# A minibinder and its interface with a DUF7352 protein

The starting design is a 74-residue minibinder that lays its strands and their neighbouring loops against the target, a DUF7352 domain-containing protein from Caudoviricetes. Every structure and outcome here is a model's prediction, not an experimental measurement.

Target sequence: MTTKTVVHRVTIPFADETLVQLPGFVRALHAAPARPHIDPTETSIELWYLAIADIDEVMDVRVRVAGTGHPFTFRADHLASFLTNGGQFVWHVFVEYPLEEKLR

Starting design: QQQQQRRHRRRLRPIATVIRDDDGNIVAIVVLYVSDNGIILAYVYDENGDLVDVFIFDKDGNLLDEFLQPRRRQ

A model of the two together, with the target as the first chain:
């Protein structure tokens, strides 16, 4: 069997925390406010991720968003930062890889 | 146009292993996901819980690919 990697895109809610099920997930690559043709309201985020193309089963990936100056206690990898509302607000997207719920 | 059935994809079930040194200290945590097609995804975390690598194995344990976590400035 020859494995192939692929970049997938998913649209998720612009929220403090989103649990998303992603097929064949390897790691997140980028996040940005959804492009206007996807969502003209700035209420969603596009997430790009690397995946194994031949795997169609999903795994849980947790995405967290915090504004500049917002304190948080989660431990997650920074993925991307972006602006909304004409540059008035700055947001930081983090990805929590599937570990912590199984190893307490 | 819905040629697929309802979006009811199966979830990969994780199998976690904690790797310890001779004194019992955690050295690494490995989380395995096994696909029905035989491909195994292995997420490797350090003792702080930071992801350091992802390995792809076939069902016989042969390494097919590796995705080293690209940490540079932190």

The binder's Arg10 and Leu12 form backbone hydrogen bonds with target Val58. Binder Tyr33, Tyr43 and Tyr45 gather around target Pro98, while binder Phe67 rests against target Thr5, Val26, Leu50 and Ile52. Salt bridges join binder Arg11 to target Asp60 and binder Asp50 to target Arg75. Each mutant is built from, and compared with, the best design so far.

## The loops around the strands

Up, down or flat: how does p.Leu68Ile, in the binder's C-terminal loop, affect predicted binding?

Result: Flat. Leu68 hydrogen-bonds through its backbone to target Arg27, whereas the equally hydrophobic but differently branched isoleucine only grazes that residue. The bond seems dispensable, and the starting design stays.

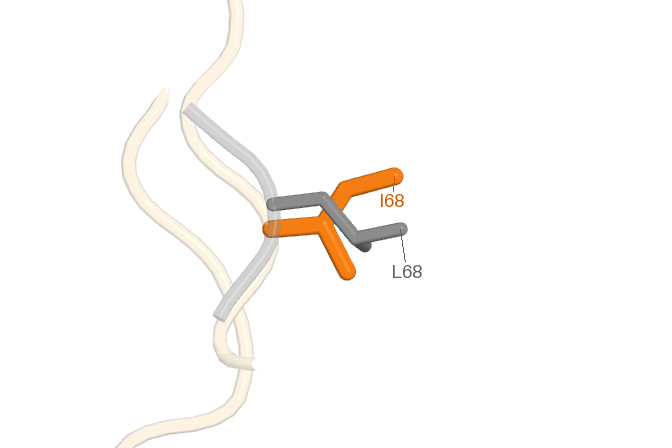
The p.Leu68Ile site, with no target residue near enough to draw; close-ups show old side chains in gray, new ones in orange and target residues in blue. The close-ups each come from a single predicted structure, whose polar contacts are dashed; only those that persist from model to model count as bonds in the text.

Is any binding benefit predicted from the loop substitutions p.Arg9Gln + p.Leu68Glu?

Result: No benefit, no harm. Gln9 keeps arginine's contact with target Val58 but loses target Pro23, and binder Ala16 leaves target Leu103. Glu68 retains the backbone bond to target Arg27 without adding a salt bridge, despite their opposite charges. Neither substitution is kept.

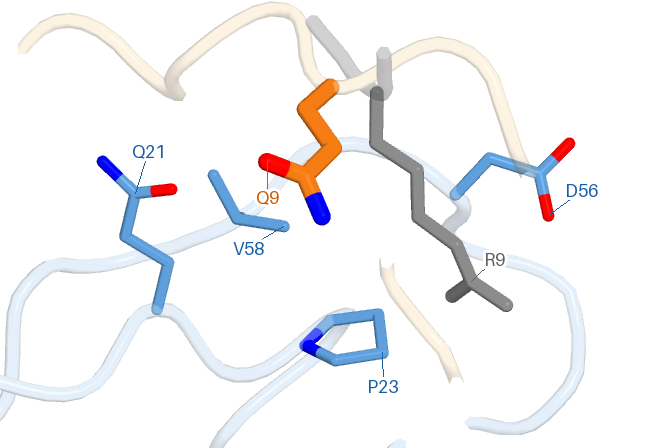
The p.Arg9Gln site with target Gln21, Pro23, Asp56 and Val58.

True or false: p.Phe67Leu, in the C-terminal loop, would cost the binder some predicted binding.

Result: True, predicted binding drops, so Phe67 stays. Leucine still meets target Val26 and Leu50 and adds a backbone bond to Arg27, but misses Thr5 and Ile52. Binder Leu68 settles against target Arg27, while binder Ala16 loses target Leu103. The smaller side chain probably covers this largely hydrophobic patch less well than a ring.

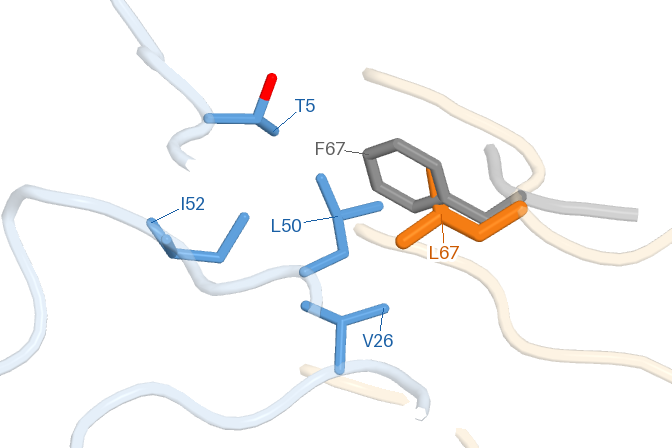
The p.Phe67Leu site with target Thr5, Val26, Leu50 and Ile52.

Up, down or flat: what does p.Arg10Tyr + p.Val54Ala, in a loop and the fourth strand, do to modelled binding?

Result: Down, by a large margin, and the mutant is dropped. Beforehand, Arg10 pairs its backbone with target Val58, and Val54 touches target Val26. The mutant cannot be placed reliably, so its contacts are unknown. A bulky ring at 10 or reduced hydrophobic bulk at 54 could be responsible, but the effects cannot be separated.

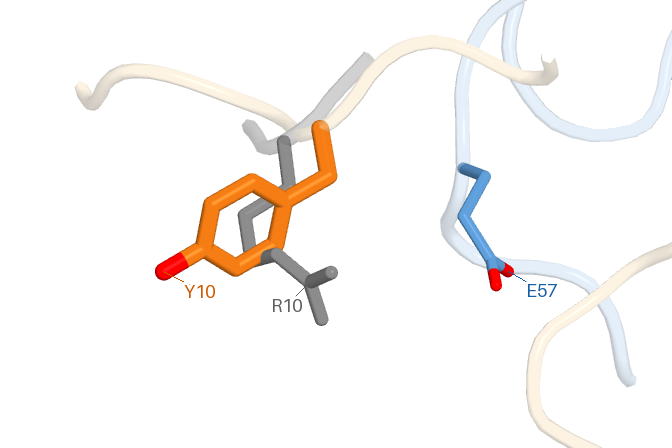
The p.Arg10Tyr site with target Glu57.

Is any binding benefit expected from p.Asn37Gln, in the loop between the second and third strands?

Result: None. It is a predicted liability and is not kept. Asn37 hydrogen-bonds to the backbone of target Asp54. Glutamine carries the same amide one carbon further out, which may fit this turn poorly, though the mutant's pose is too uncertain to confirm that.

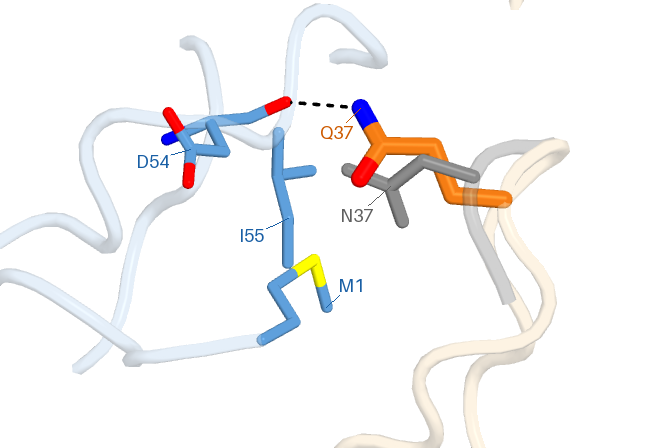
The p.Asn37Gln site with target Met1, Asp54 and Ile55.

True or false: the loop substitutions p.Leu12Asn + p.Leu68Tyr would weaken computed binding.

Result: True, computed binding falls sharply, and both are discarded. Leu12 lies against target Glu57 and Met59 while bonding to Val58, and Leu68 bonds to target Arg27. No dependable arrangement emerges for the mutant. Polar asparagine is plausibly a poor partner for the methionine, although the tyrosine may share the blame.

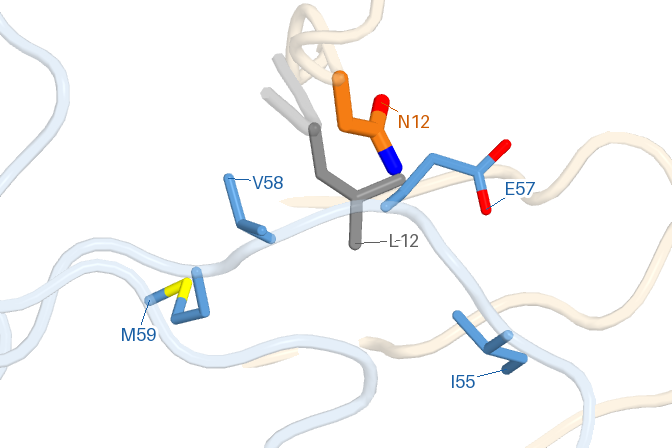
The p.Leu12Asn site with target Ile55, Glu57, Val58 and Met59.

## Around target Tyr97, Pro98 and Leu99

Up, down or flat: how does p.Val31Ile + p.Asn48Asp, in the second strand and a loop, affect predicted binding?

Result: Flat. The larger Ile31 turns a glancing touch on target Leu99 into packing, and Asp48 preserves the backbone bond to target Arg75. Binder Arg10 gains a salt bridge to target Glu57 and binder Tyr43 a bond to the target Val26 backbone, while binder Phe67 loses target Ile52. The exchange brings no clear advantage, and neither substitution is kept.

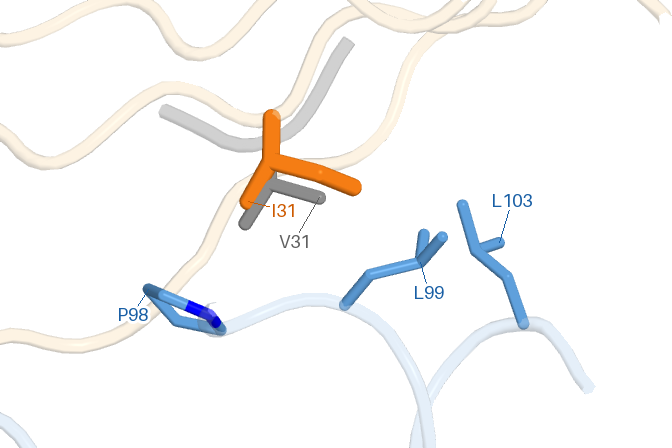
The p.Val31Ile site with target Pro98, Leu99 and Leu103.

Does p.Tyr45Phe, on the third strand, bring any predicted binding benefit?

Result: No benefit, no harm, so Tyr45 stays. Removing the hydroxyl removes its bond to the target Pro98 backbone, but the ring remains on target Leu99. Binder Tyr33 now bonds to that backbone, perhaps compensating. Binder Arg10, Tyr43 and Phe67 change contacts as in the previous mutant.

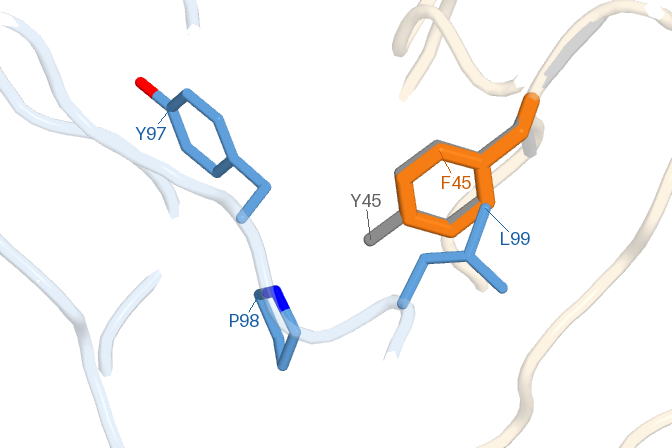
The p.Tyr45Phe site with target Tyr97, Pro98 and Leu99.

True or false: the loop substitutions p.Arg10Ile + p.Leu51Pro would cost some modelled binding.

Result: False; modelled binding is retained, though neither is carried forward. Ile10 keeps the backbone pairing with target Val58 and leans on Glu57, suggesting that arginine itself is unnecessary. Pro51 keeps leucine's contact with target Tyr97 and adds Glu100. Gains elsewhere, including binder Pro14 and Val31 on target Leu99, come with losses, including binder Tyr45 on that same residue.

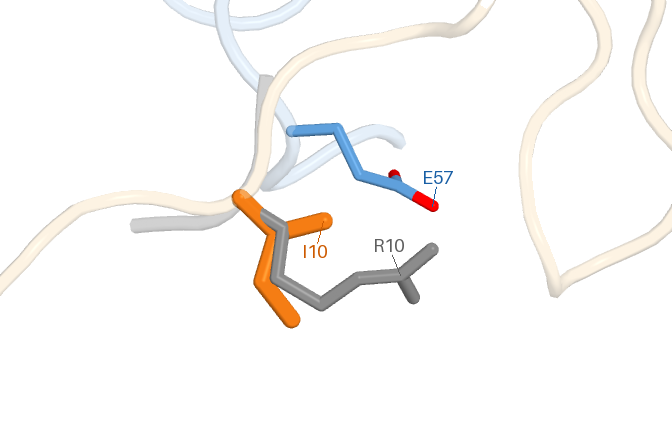
The p.Arg10Ile site with target Glu57.

Up, down or flat: how does the loop substitution p.Leu51Phe affect predicted binding?

Result: Up, and this becomes the best design so far. Like leucine, Phe51 rests on target Tyr97, but the pose shifts. Binder Tyr43 gains contact with target Tyr97 and a bond to the target Val26 backbone, and binder Asp53 forms a salt bridge with target Arg27. Binder Ser35 loses its bond to target Glu57, while binder Arg11 and Leu41 stop packing against target Asp60 and Ile55, respectively. The gain may come from pairing aromatic rings, from the new seating, or both.

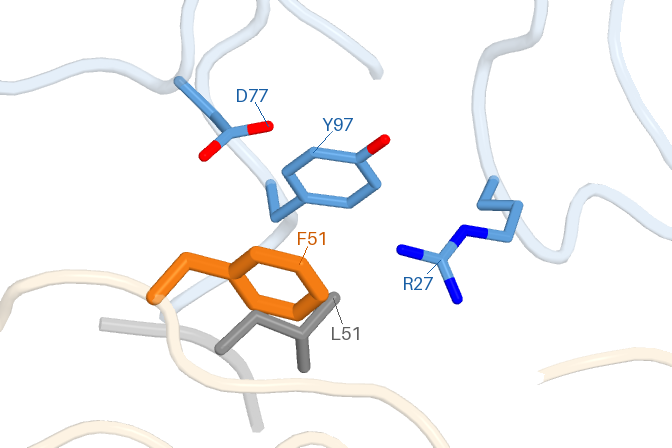
The p.Leu51Phe site with target Arg27, Asp77 and Tyr97.

Is any binding benefit computed for p.Ile29Thr + p.Tyr43Met, on the second and third strands?

Result: None. The pair is a predicted liability and is dropped. Ile29 only brushes target Leu99, and Thr29 has no lasting contact. Met43 still meets target Met59 and Tyr97, but loses Pro98 and tyrosine's bonds to the target Phe25 and Val26 backbone. The missing ring and hydroxyl are the likelier cause, although neither substitution is tested alone.

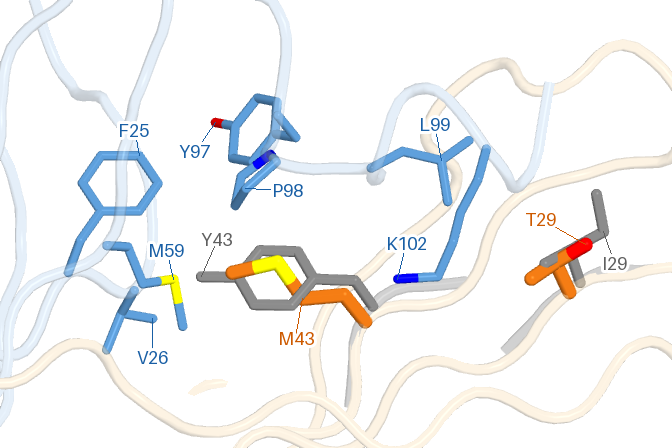
The p.Ile29Thr + p.Tyr43Met sites with target residues including Phe25, Val26, Met59, Tyr97 and Pro98.

## The interface rim and the strands facing target Ile52 and Ile55

True or false: p.Gln3Leu, in the N-terminal helix, would reduce predicted binding.

Result: False; predicted binding is retained. Neither side chain holds a stable contact with the target, which probably explains why a swap from polar to hydrophobic matters little. Gln3 stays.

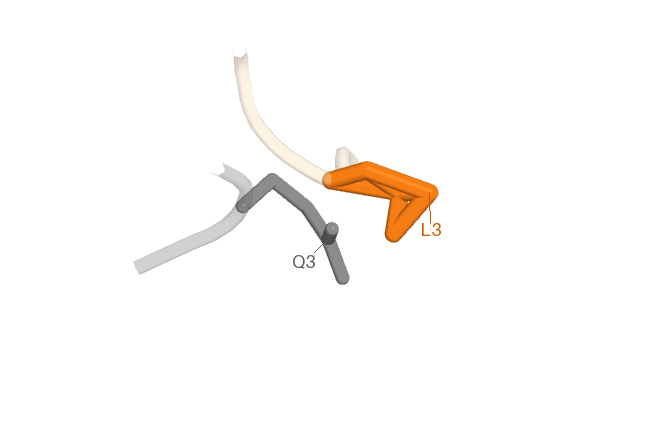
The p.Gln3Leu site, with no target residue near enough to draw.

Up, down or flat: where do the loop substitutions p.Asn37Ser + p.Gly49Glu take modelled binding?

Result: Flat, and neither is kept. The shorter Ser37 loses the bond to target Asp54, while Glu49 lies against target Leu99, which glycine hardly reaches. Either the changes offset each other or neither matters much.

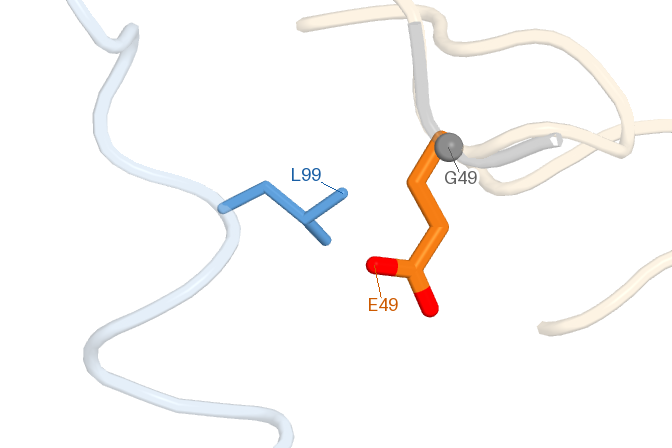
The p.Gly49Glu site with target Leu99.

Is any binding benefit predicted from p.Ala16Leu + p.Phe67Tyr, in the first strand and the C-terminal loop?

Result: No benefit, no harm, and neither is kept. Leu16 skims target Leu99 and Leu103, where Ala16 now has no stable contact. Tyr67 makes no lasting contact, but in the best design so far Phe67 touches only target Thr5, so there may be less to lose than in the starting pose.

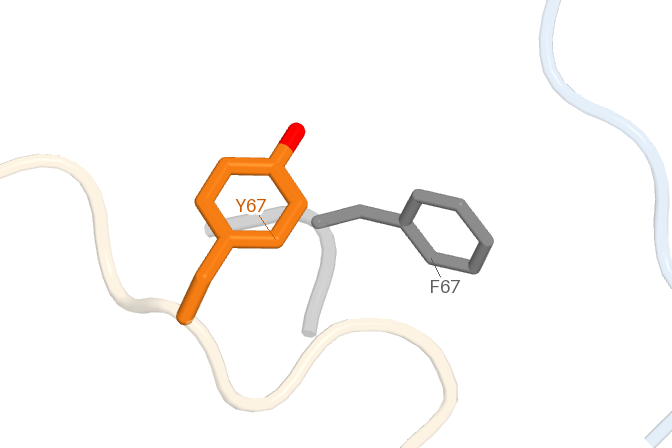
The p.Phe67Tyr site, with the old binder overlaid on the new pose and no target residue near enough to draw.

True or false: p.Arg9His + p.Ala16Pro, in a loop and the first strand, would cost some predicted binding.

Result: False; it gains predicted binding and becomes the best design so far. His9 touches target Val58 more lightly than arginine does, while Pro16 reaches target Leu103, which alanine misses in this pose. Proline's nonpolar ring suits a leucine partner and may stiffen the backbone, but the credit belongs to the pair.

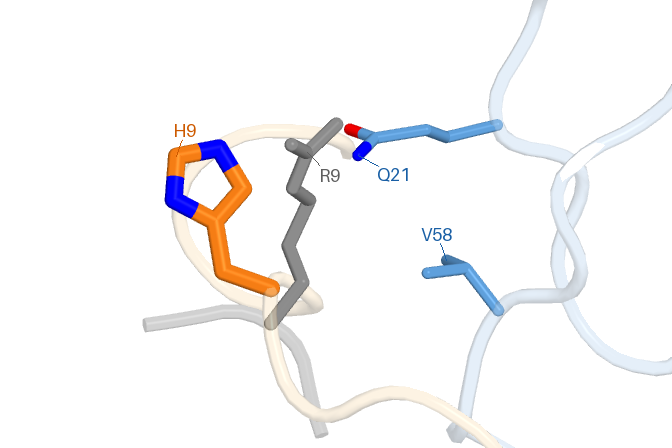
The p.Arg9His site with target Gln21 and Val58.

Up, down or flat: how does p.Ser35Ala + p.Ile56Val, on the second and fourth strands, affect computed binding?

Result: Up, and both are kept. The partners are unchanged: target Ile55 for Ala35, and target Val26 and Ile52 for Val56. Binder Leu41 now also reaches target Val26 and Ile52, binder Glu66 meets target Thr5, and binder Asn37 loses its bond to target Asp54. Together, the smaller nonpolar side chains may let the strands settle more closely onto this hydrophobic surface.

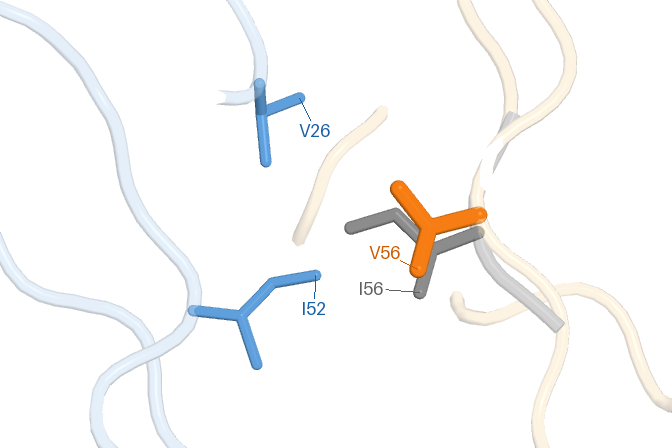
The p.Ile56Val site with target Val26 and Ile52.

## The whole interface

The overall best design carries p.Arg9His + p.Ala16Pro + p.Ser35Ala + p.Leu51Phe + p.Ile56Val. It is predicted to be far better than the starting design, and its interface is modelled with confidence.

Final design: QQQQQRRHHRRLRPIPTVIRDDDGNIVAIVVLYVADNGIILAYVYDENGDFVDVFVFDKDGNLLDEFLQPRRRQ

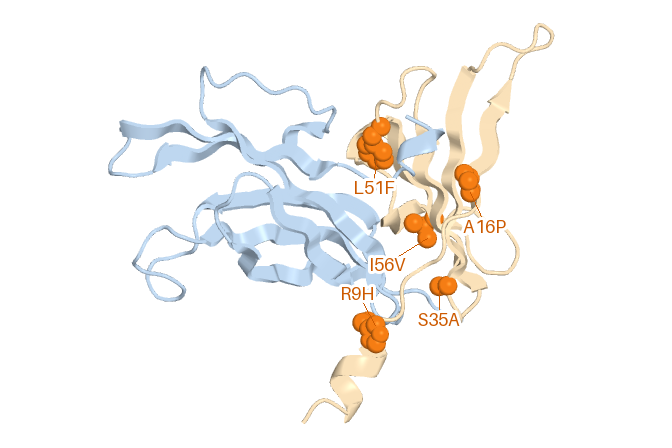
The final complex, with the target pale blue, the binder pale orange and side chains that differ from the start as orange spheres.

The predictions favor aromatic side chains at several binder positions: Phe51 against target Tyr97, Tyr43 bonding to the target Phe25 and Val26 backbone, and Phe67 over the patch around target Leu50. Only the Phe51 gain is traced to a single substitution. Compact nonpolar residues also fare well: Ala35 with Val56 facing target Ile55, Val26 and Ile52, and Pro16, introduced with His9, facing target Leu103.

The favored design keeps the backbone pairing of binder positions 10 and 12 with target Val58, hydrophobic Leu12 and Val54, and the salt bridges to target Asp60 and Arg75. The predictions argue against leucine at binder position 67 and glutamine at 37, and against the pairs p.Ile29Thr + p.Tyr43Met and, most strongly, p.Arg10Tyr + p.Val54Ala and p.Leu12Asn + p.Leu68Tyr. Mutants that add contact with target Leu99 show no clear predicted gain, so a new contact is not in itself evidence of a better binder.